# Designing a minibinder for a cis-CaaD-like tautomerase

The target was a tautomerase cis-CaaD-like domain-containing protein from Mycobacteriales, and the sequence may cover just one domain.

Target sequence: MPLWNVYCAEGTYSNEEKRAFAEAITDIYASPANGIPDMAMPRFYVVVVFHDVRRDSLFIGGVARNDFVRFSIDHIAYAMPVELREPLLKFINKSIHPYVRDRGLDWEIHIDDTPLDQWTVQGMRPPDPGSEQMKRWIDENKPSKPMPSAAATA

Starting binder: SDDDKERKRKLLWQYMDLQIYKRMILQLLKDDDDDDDDDDEDERENLKKALKAAEKMIKEAKKALKQ

This is the structural model for those sequences.
């Protein structure tokens, strides 16, 4: 489950820009066009929080900056293999260019890995990828309790 | 057993994540308009190595899931 915390000065993004940016971030992981028919994730797994800080309250090297965006990203589940870290960072940086570089903003990203075993959704352990329950979470785009809907009773 | 269920669960999550990472690499290779790249061949070679590594890891995870 990707969690993105985006720290920026108040007024950097309008509400519509935040919506569009959050949609673009969600599409990194859970795009319908990604073509993974048996290993998709629900869109609600992607959480984006914009932290609008008061102007002159974000400091870089002791200097207040109102044109800097800080991304703190947690990836929950599988730790990124060392061989794939550079491509991931490149992809993520290119994906956000319309919202940072193309606007003349400076930015910084880091990604933390969080173990799968330390994660619950609505108090539940998430269903296995490719399971019937995962398909239901994807379809409804919300967590739900397992139901007695085995193939014989559906 | 609980150990076997936990092993397969971790492998399923690993397999899903690797498929996502593979797609990211494929998208980067598809973008031939690297406007800011000075060393297109070196960058593309590194992406191809990463793709090969991802495909190998996917195959290994898929094999392990059958065991």

All structures and binding effects described here were computed, and only experiments could confirm them.

## The target's loops and the patch around L84

The first step, Q14E/D17G, left predicted affinity about the same. Both binder residues, on helix 1, had rested against Y78 in a target loop. The glutamate made no lasting contact and the glycine only grazed the ring, while binder Y21 gained packing and a backbone hydrogen bond there, perhaps compensating. The starting design remained the reference, the best so far against which each step was judged.

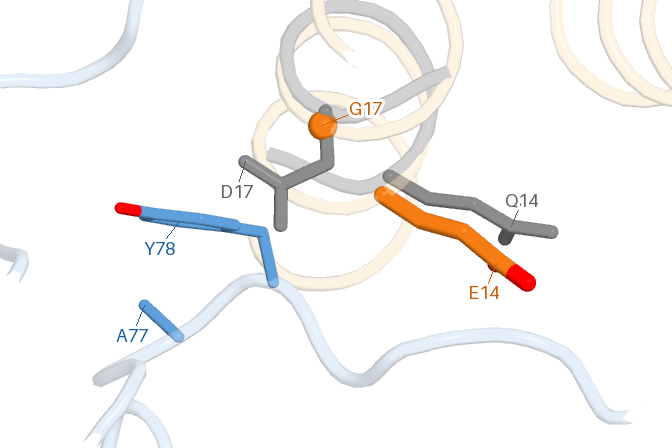
Q14E/D17G near target A77 and Y78, with old side chains gray, new ones orange and target residues blue. Throughout, dashed lines are the polar contacts of just the one model drawn; some don't hold up in repeat predictions, and the text doesn't count them.

With L12H/A54K, computed binding went down sharply. Binder L12 had packed against target D128 and P129, and A54, on helix 2, against target L84. Placing polar groups beside these largely nonpolar surfaces may have been costly, but the complex could not be modelled reliably, so the cause remained uncertain.

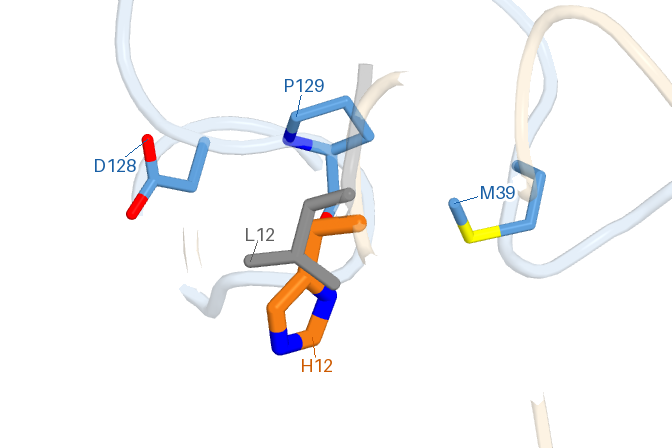
L12H beside target M39, D128 and P129.

D17P/A50K made little difference to predicted affinity. The proline kept the contact with target Y78. On helix 2, A50 had scarcely reached the target, whereas the longer lysine lay against its P87 and hydrogen-bonded to its E83 backbone. Proline tends to disturb helices, which might have offset that gain.

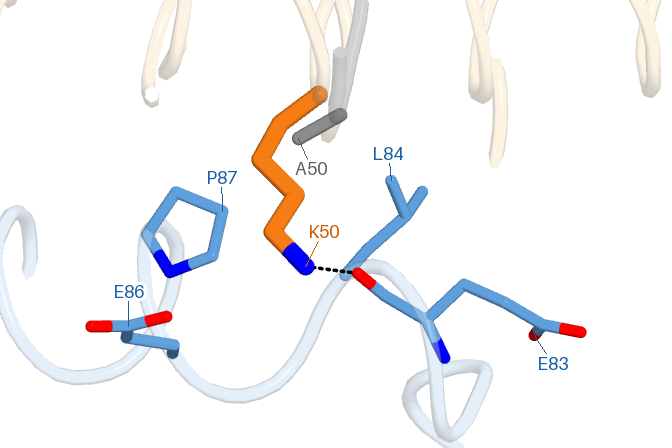
A50K beside target E83, L84 and P87.

Q14D/D17E was expected to bind about as well as the reference. The aspartate at 14 still touched target Y78, and the longer glutamate at 17 leaned on target A77 instead. Neither acid formed a salt bridge, and this stretch of helix 1 appeared tolerant of substitution.

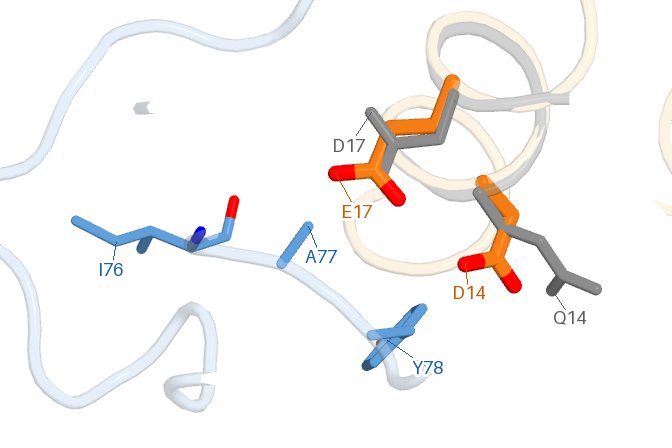
Q14D/D17E near target I76, A77 and Y78.

Predicted affinity decreased with L18F/A54M. Binder residue 18 exchanged its contact with target Y78 for one with P81. The methionine still met target L84, but neighbouring binder A53 lost touch with target E83. The extra bulk may have pushed the surfaces apart, although the two mutations could not be assessed separately.

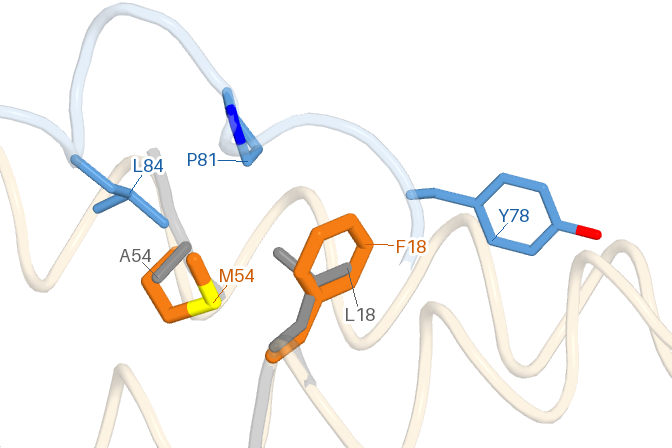
L18F/A54M with target Y78, P81 and L84.

L12W/A50N was expected to be a weaker binder. The tryptophan retained leucine's contact with target P129 but not with D128, while the asparagine settled against target P87. Position 12 had now been changed in two unfavourable pairs, suggesting that leucine suited this loop better than an aromatic ring.

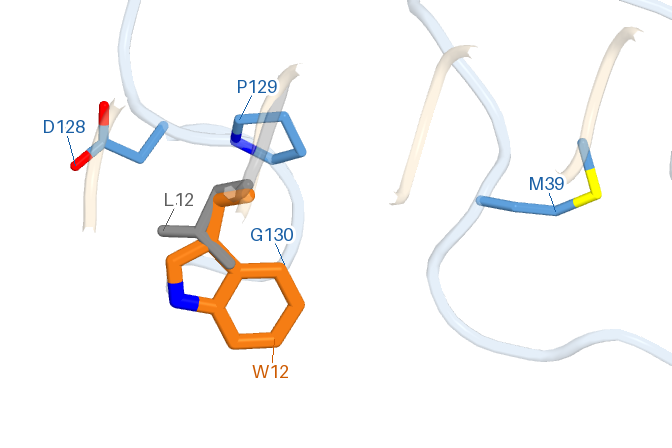
L12W beside target M39, D128, P129 and G130.

Computed binding held roughly steady with M16F/D37V. Binder M16 had packed against target M39 and P129, and phenylalanine extended this to M1, A40 and M41. Position 37, in the binder's connecting loop, made no stable contact before or after. Broader hydrophobic contact thus brought no evident benefit, and the mutations were left behind.

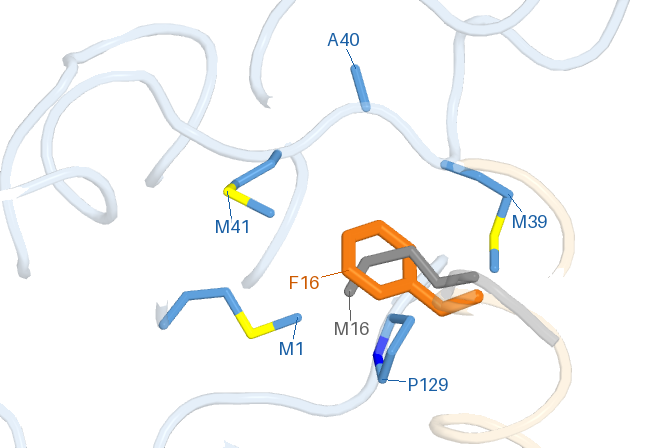
M16F among target M1, M39, A40, M41 and P129.

## The F91 helix and the P129 loop

For L28F/D31E, computed binding went down. Binder L28 had nestled against P87, K90 and F91 on a target helix, whereas the rigid phenylalanine lay against F91 and K94. Binder D31 had formed a salt bridge with K94, which the longer glutamate only brushed. Either the displaced packing or the lost charge pair could have been responsible.

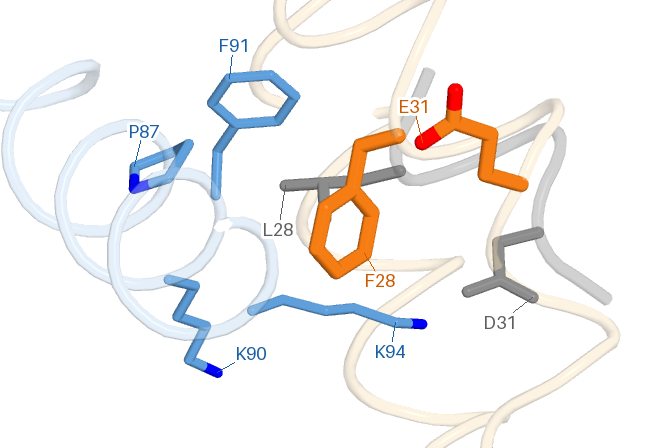
L28F/D31E facing target P87, K90, F91 and K94.

Predicted affinity increased with W13H/D17G, and this design became the reference. Binder W13 had spread across target L116, W119, P126 and P129. The smaller histidine kept L116 and P129 and reached Y78, which the glycine hardly touched. Elsewhere, binder E6 formed a salt bridge with target R125, and binder Y21 a hydrogen bond with target H75.

Smaller side chains may have let helix 1 seat more comfortably. D17G had been part of a neutral pair earlier, which pointed towards histidine or the combination without settling the matter.

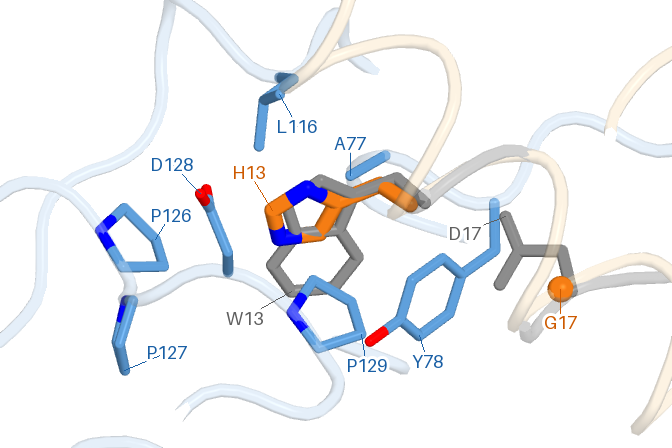
W13H/D17G among target Y78, L116, P126 and P129.

H13R/R23Y was expected to be a much weaker binder. Arginine at 13 kept the histidine's packing and added a salt bridge to target D128 and hydrogen bonds to the P126 and P127 backbone. However, tyrosine at 23 merely rested on target N34, giving up hydrogen bonds to the backbone of target I28, Y29 and S31. The salt bridge from binder E6 also disappeared. Polar contacts must repay the cost of shedding water, so the new ones may have been worth less than they looked.

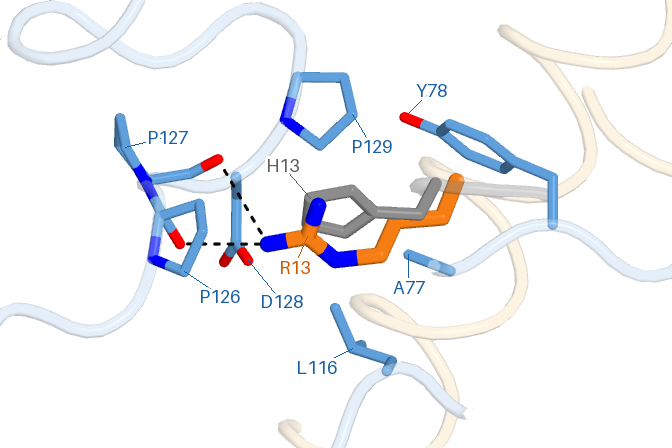
H13R beside target Y78, L116, P126, P127 and D128.

## The region from Y29 to M41

Y15L/I20M produced no clear change in computed binding. The leucine lost the contact that binder Y15 had made with target M39. The flexible methionine packed against target Y29, which isoleucine had only skimmed. One hydrophobic contact may simply have replaced another.

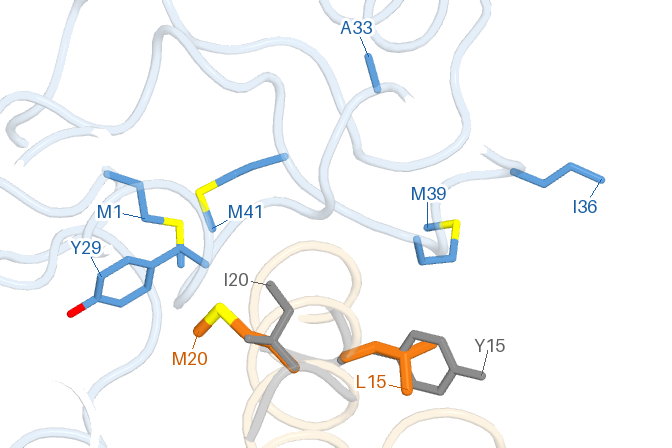
Y15L/I20M near target Y29, M39 and M41.

Predicted affinity stayed about level with R9S/R23G. Serine replaced binder R9's salt bridge to target D128 with a hydrogen bond, and removed a positive charge from beside target R125. Glycine at 23 abandoned the arginine's hydrogen bonds to the target backbone. Those bonds therefore seemed dispensable, making their loss alone an unlikely explanation for the previous result with H13R/R23Y.

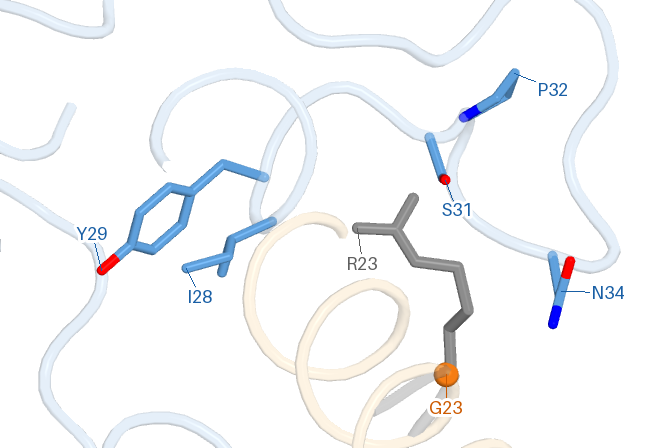
R23G near target I28, Y29, S31 and N34.

M16Q/A50K was expected to be neither a stronger nor a weaker binder. Glutamine preserved methionine's packing against target M39, Y78 and P129, while its amide hydrogen-bonded to Y78 and to the backbone of M39 and A40. The lysine again reached the target's E83 backbone. These bonds may only have balanced the cost of burying polar groups, and the reference stayed unchanged.

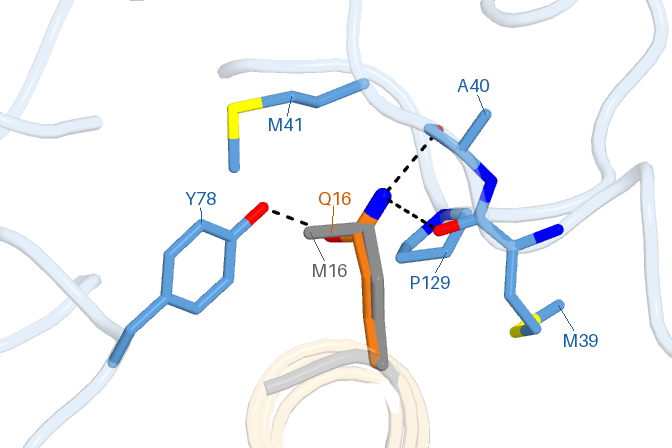
M16Q among target M39, A40, Y78 and P129.

Computed binding went down with H13W/M16W. Tryptophan at 13 regained target W119 and P126, but neither new ring packed against target Y78, and the salt bridge between binder E6 and target R125 was lost. Two large rings a helical turn apart may have crowded the site. The result agreed with a preference for histidine at 13, though M16W could also have contributed.

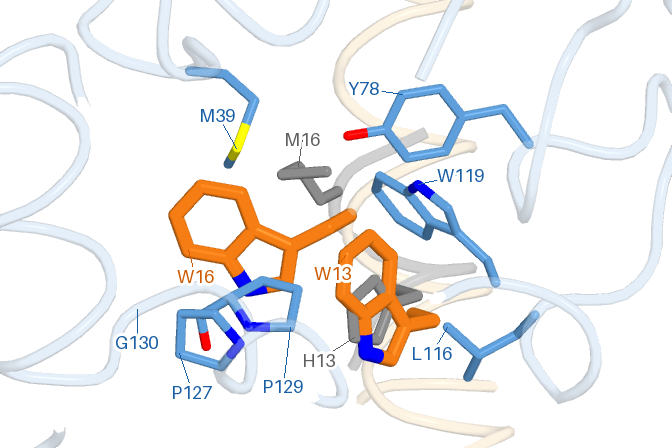
H13W/M16W among target M39, Y78, L116, W119 and P129.

## The helical face from L84 to K94 and nearby loops

L18A/L28F brought a large decrease in predicted affinity. Alanine removed the light contact of binder L18 with target P81 and L84. Phenylalanine at 28 once more traded target P87 for K94, and binder I25 lost P87 too. Both designs containing L28F had now shown this shift and fared worse, suggesting that leucine fitted this helix better.

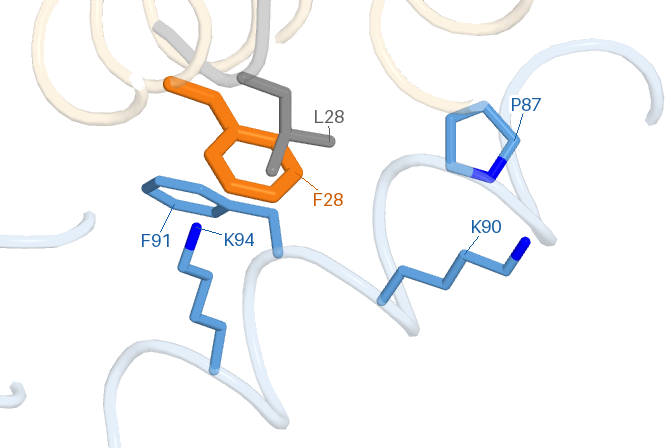
L28F against target P87, K90, F91 and K94.

With Q19L/A54F, the design was expected to be a far weaker binder. Binder residue 19 moved from target I36 to M39. The phenylalanine reached target M80 as well as L84, but binder Y21 lost target P81 and binder L12 lost P129. Lysine, methionine and phenylalanine at 54 had all accompanied declines, consistent with limited room there, although none was tested alone.

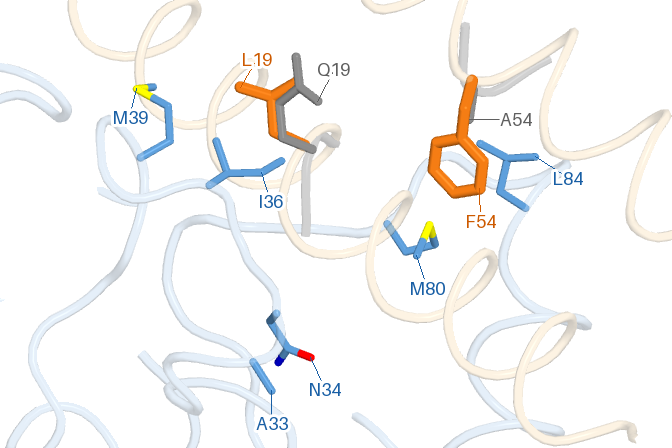
Q19L/A54F with target I36, M39, M80 and L84.

E6A/Q19A left computed binding essentially unchanged. Alanine at 19 still touched target I36, so glutamine's amide appeared unnecessary. Alanine at 6 gave up the salt bridge to target R125 but also removed a negative charge near target D117. Attraction and repulsion may have roughly cancelled at that position.

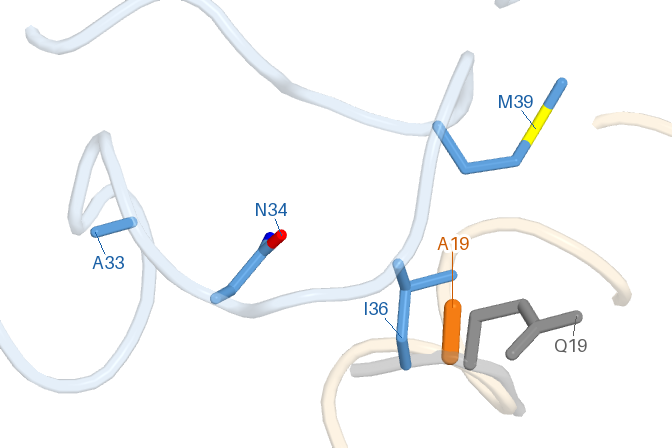
Q19A near target A33, N34, I36 and M39.

Computed binding went up with M16Q/Y21V, which became the reference. Glutamine again hydrogen-bonded to the backbone of target M39 and A40 while packing against M39 and P129. Binder Y21 had touched target Y78, M80, P81 and L88 and hydrogen-bonded to H75 and the Y78 backbone, whereas the compact valine simply packed against M80 and L84.

Since M16Q had been neutral alongside A50K, valine or its pairing with glutamine was the likelier source of the gain. The contacts alone did not explain it, though a smaller side chain may have eased the fit.

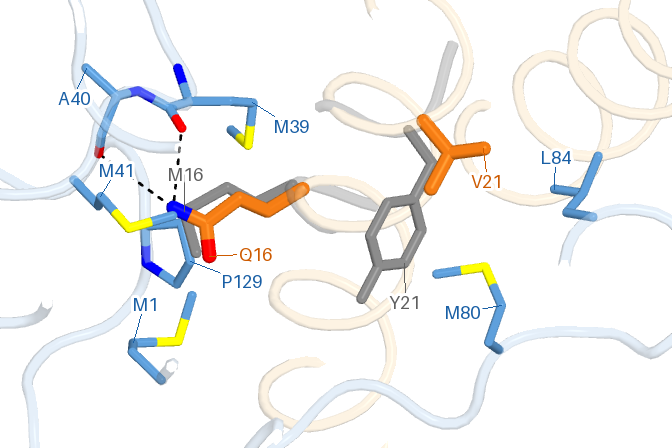
M16Q/Y21V with target M39, A40, M80, L84 and P129.

## What the target wants from a binder

The best design overall carried W13H/M16Q/D17G/Y21V. It was expected to be a stronger binder than the starting design, and its interface was modelled with confidence.

Final binder: SDDDKERKRKLLHQYQGLQIVKRMILQLLKDDDDDDDDDDEDERENLKKALKAAEKMIKEAKKALKQ

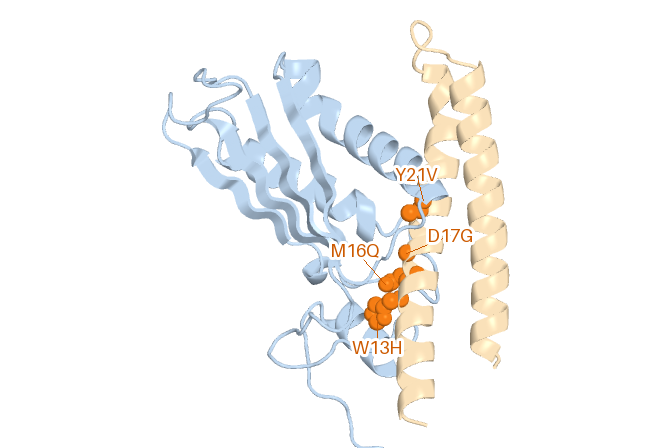
The whole final complex, with the target pale blue, the binder pale orange and side chains that differ from the start as orange spheres.

The predictions favoured moderately sized side chains against the target's loops: leucine at binder position 12 on D128 and P129, histidine at 13 near L116 and P129, and glutamine at 16, whose amide met the M39 and A40 backbone. Glycine at 17 accompanied these, although other residues had been tolerated there.

Along the target's helical face, they favoured compact nonpolar packing, with binder V21 and A54 against L84 and binder L28 against K90 and F91. Binder L18 covered target P81 nearby. Binder M24, I25 and M57 added hydrophobic contacts and E43 paired with target K90, but these were never varied. Binder positions 6, 9, 14 and 15 appeared more forgiving.

The changes to avoid, on these predictions, were larger residues at 54, phenylalanine at 28, aromatic rings at 12, replacement of L18, tryptophans at both 13 and 16, and the H13R/R23Y pair. Because mutations always came in pairs, each preference remained an inference. Overall, the computed results favoured a comfortable fit over added bulk or extra polar contacts.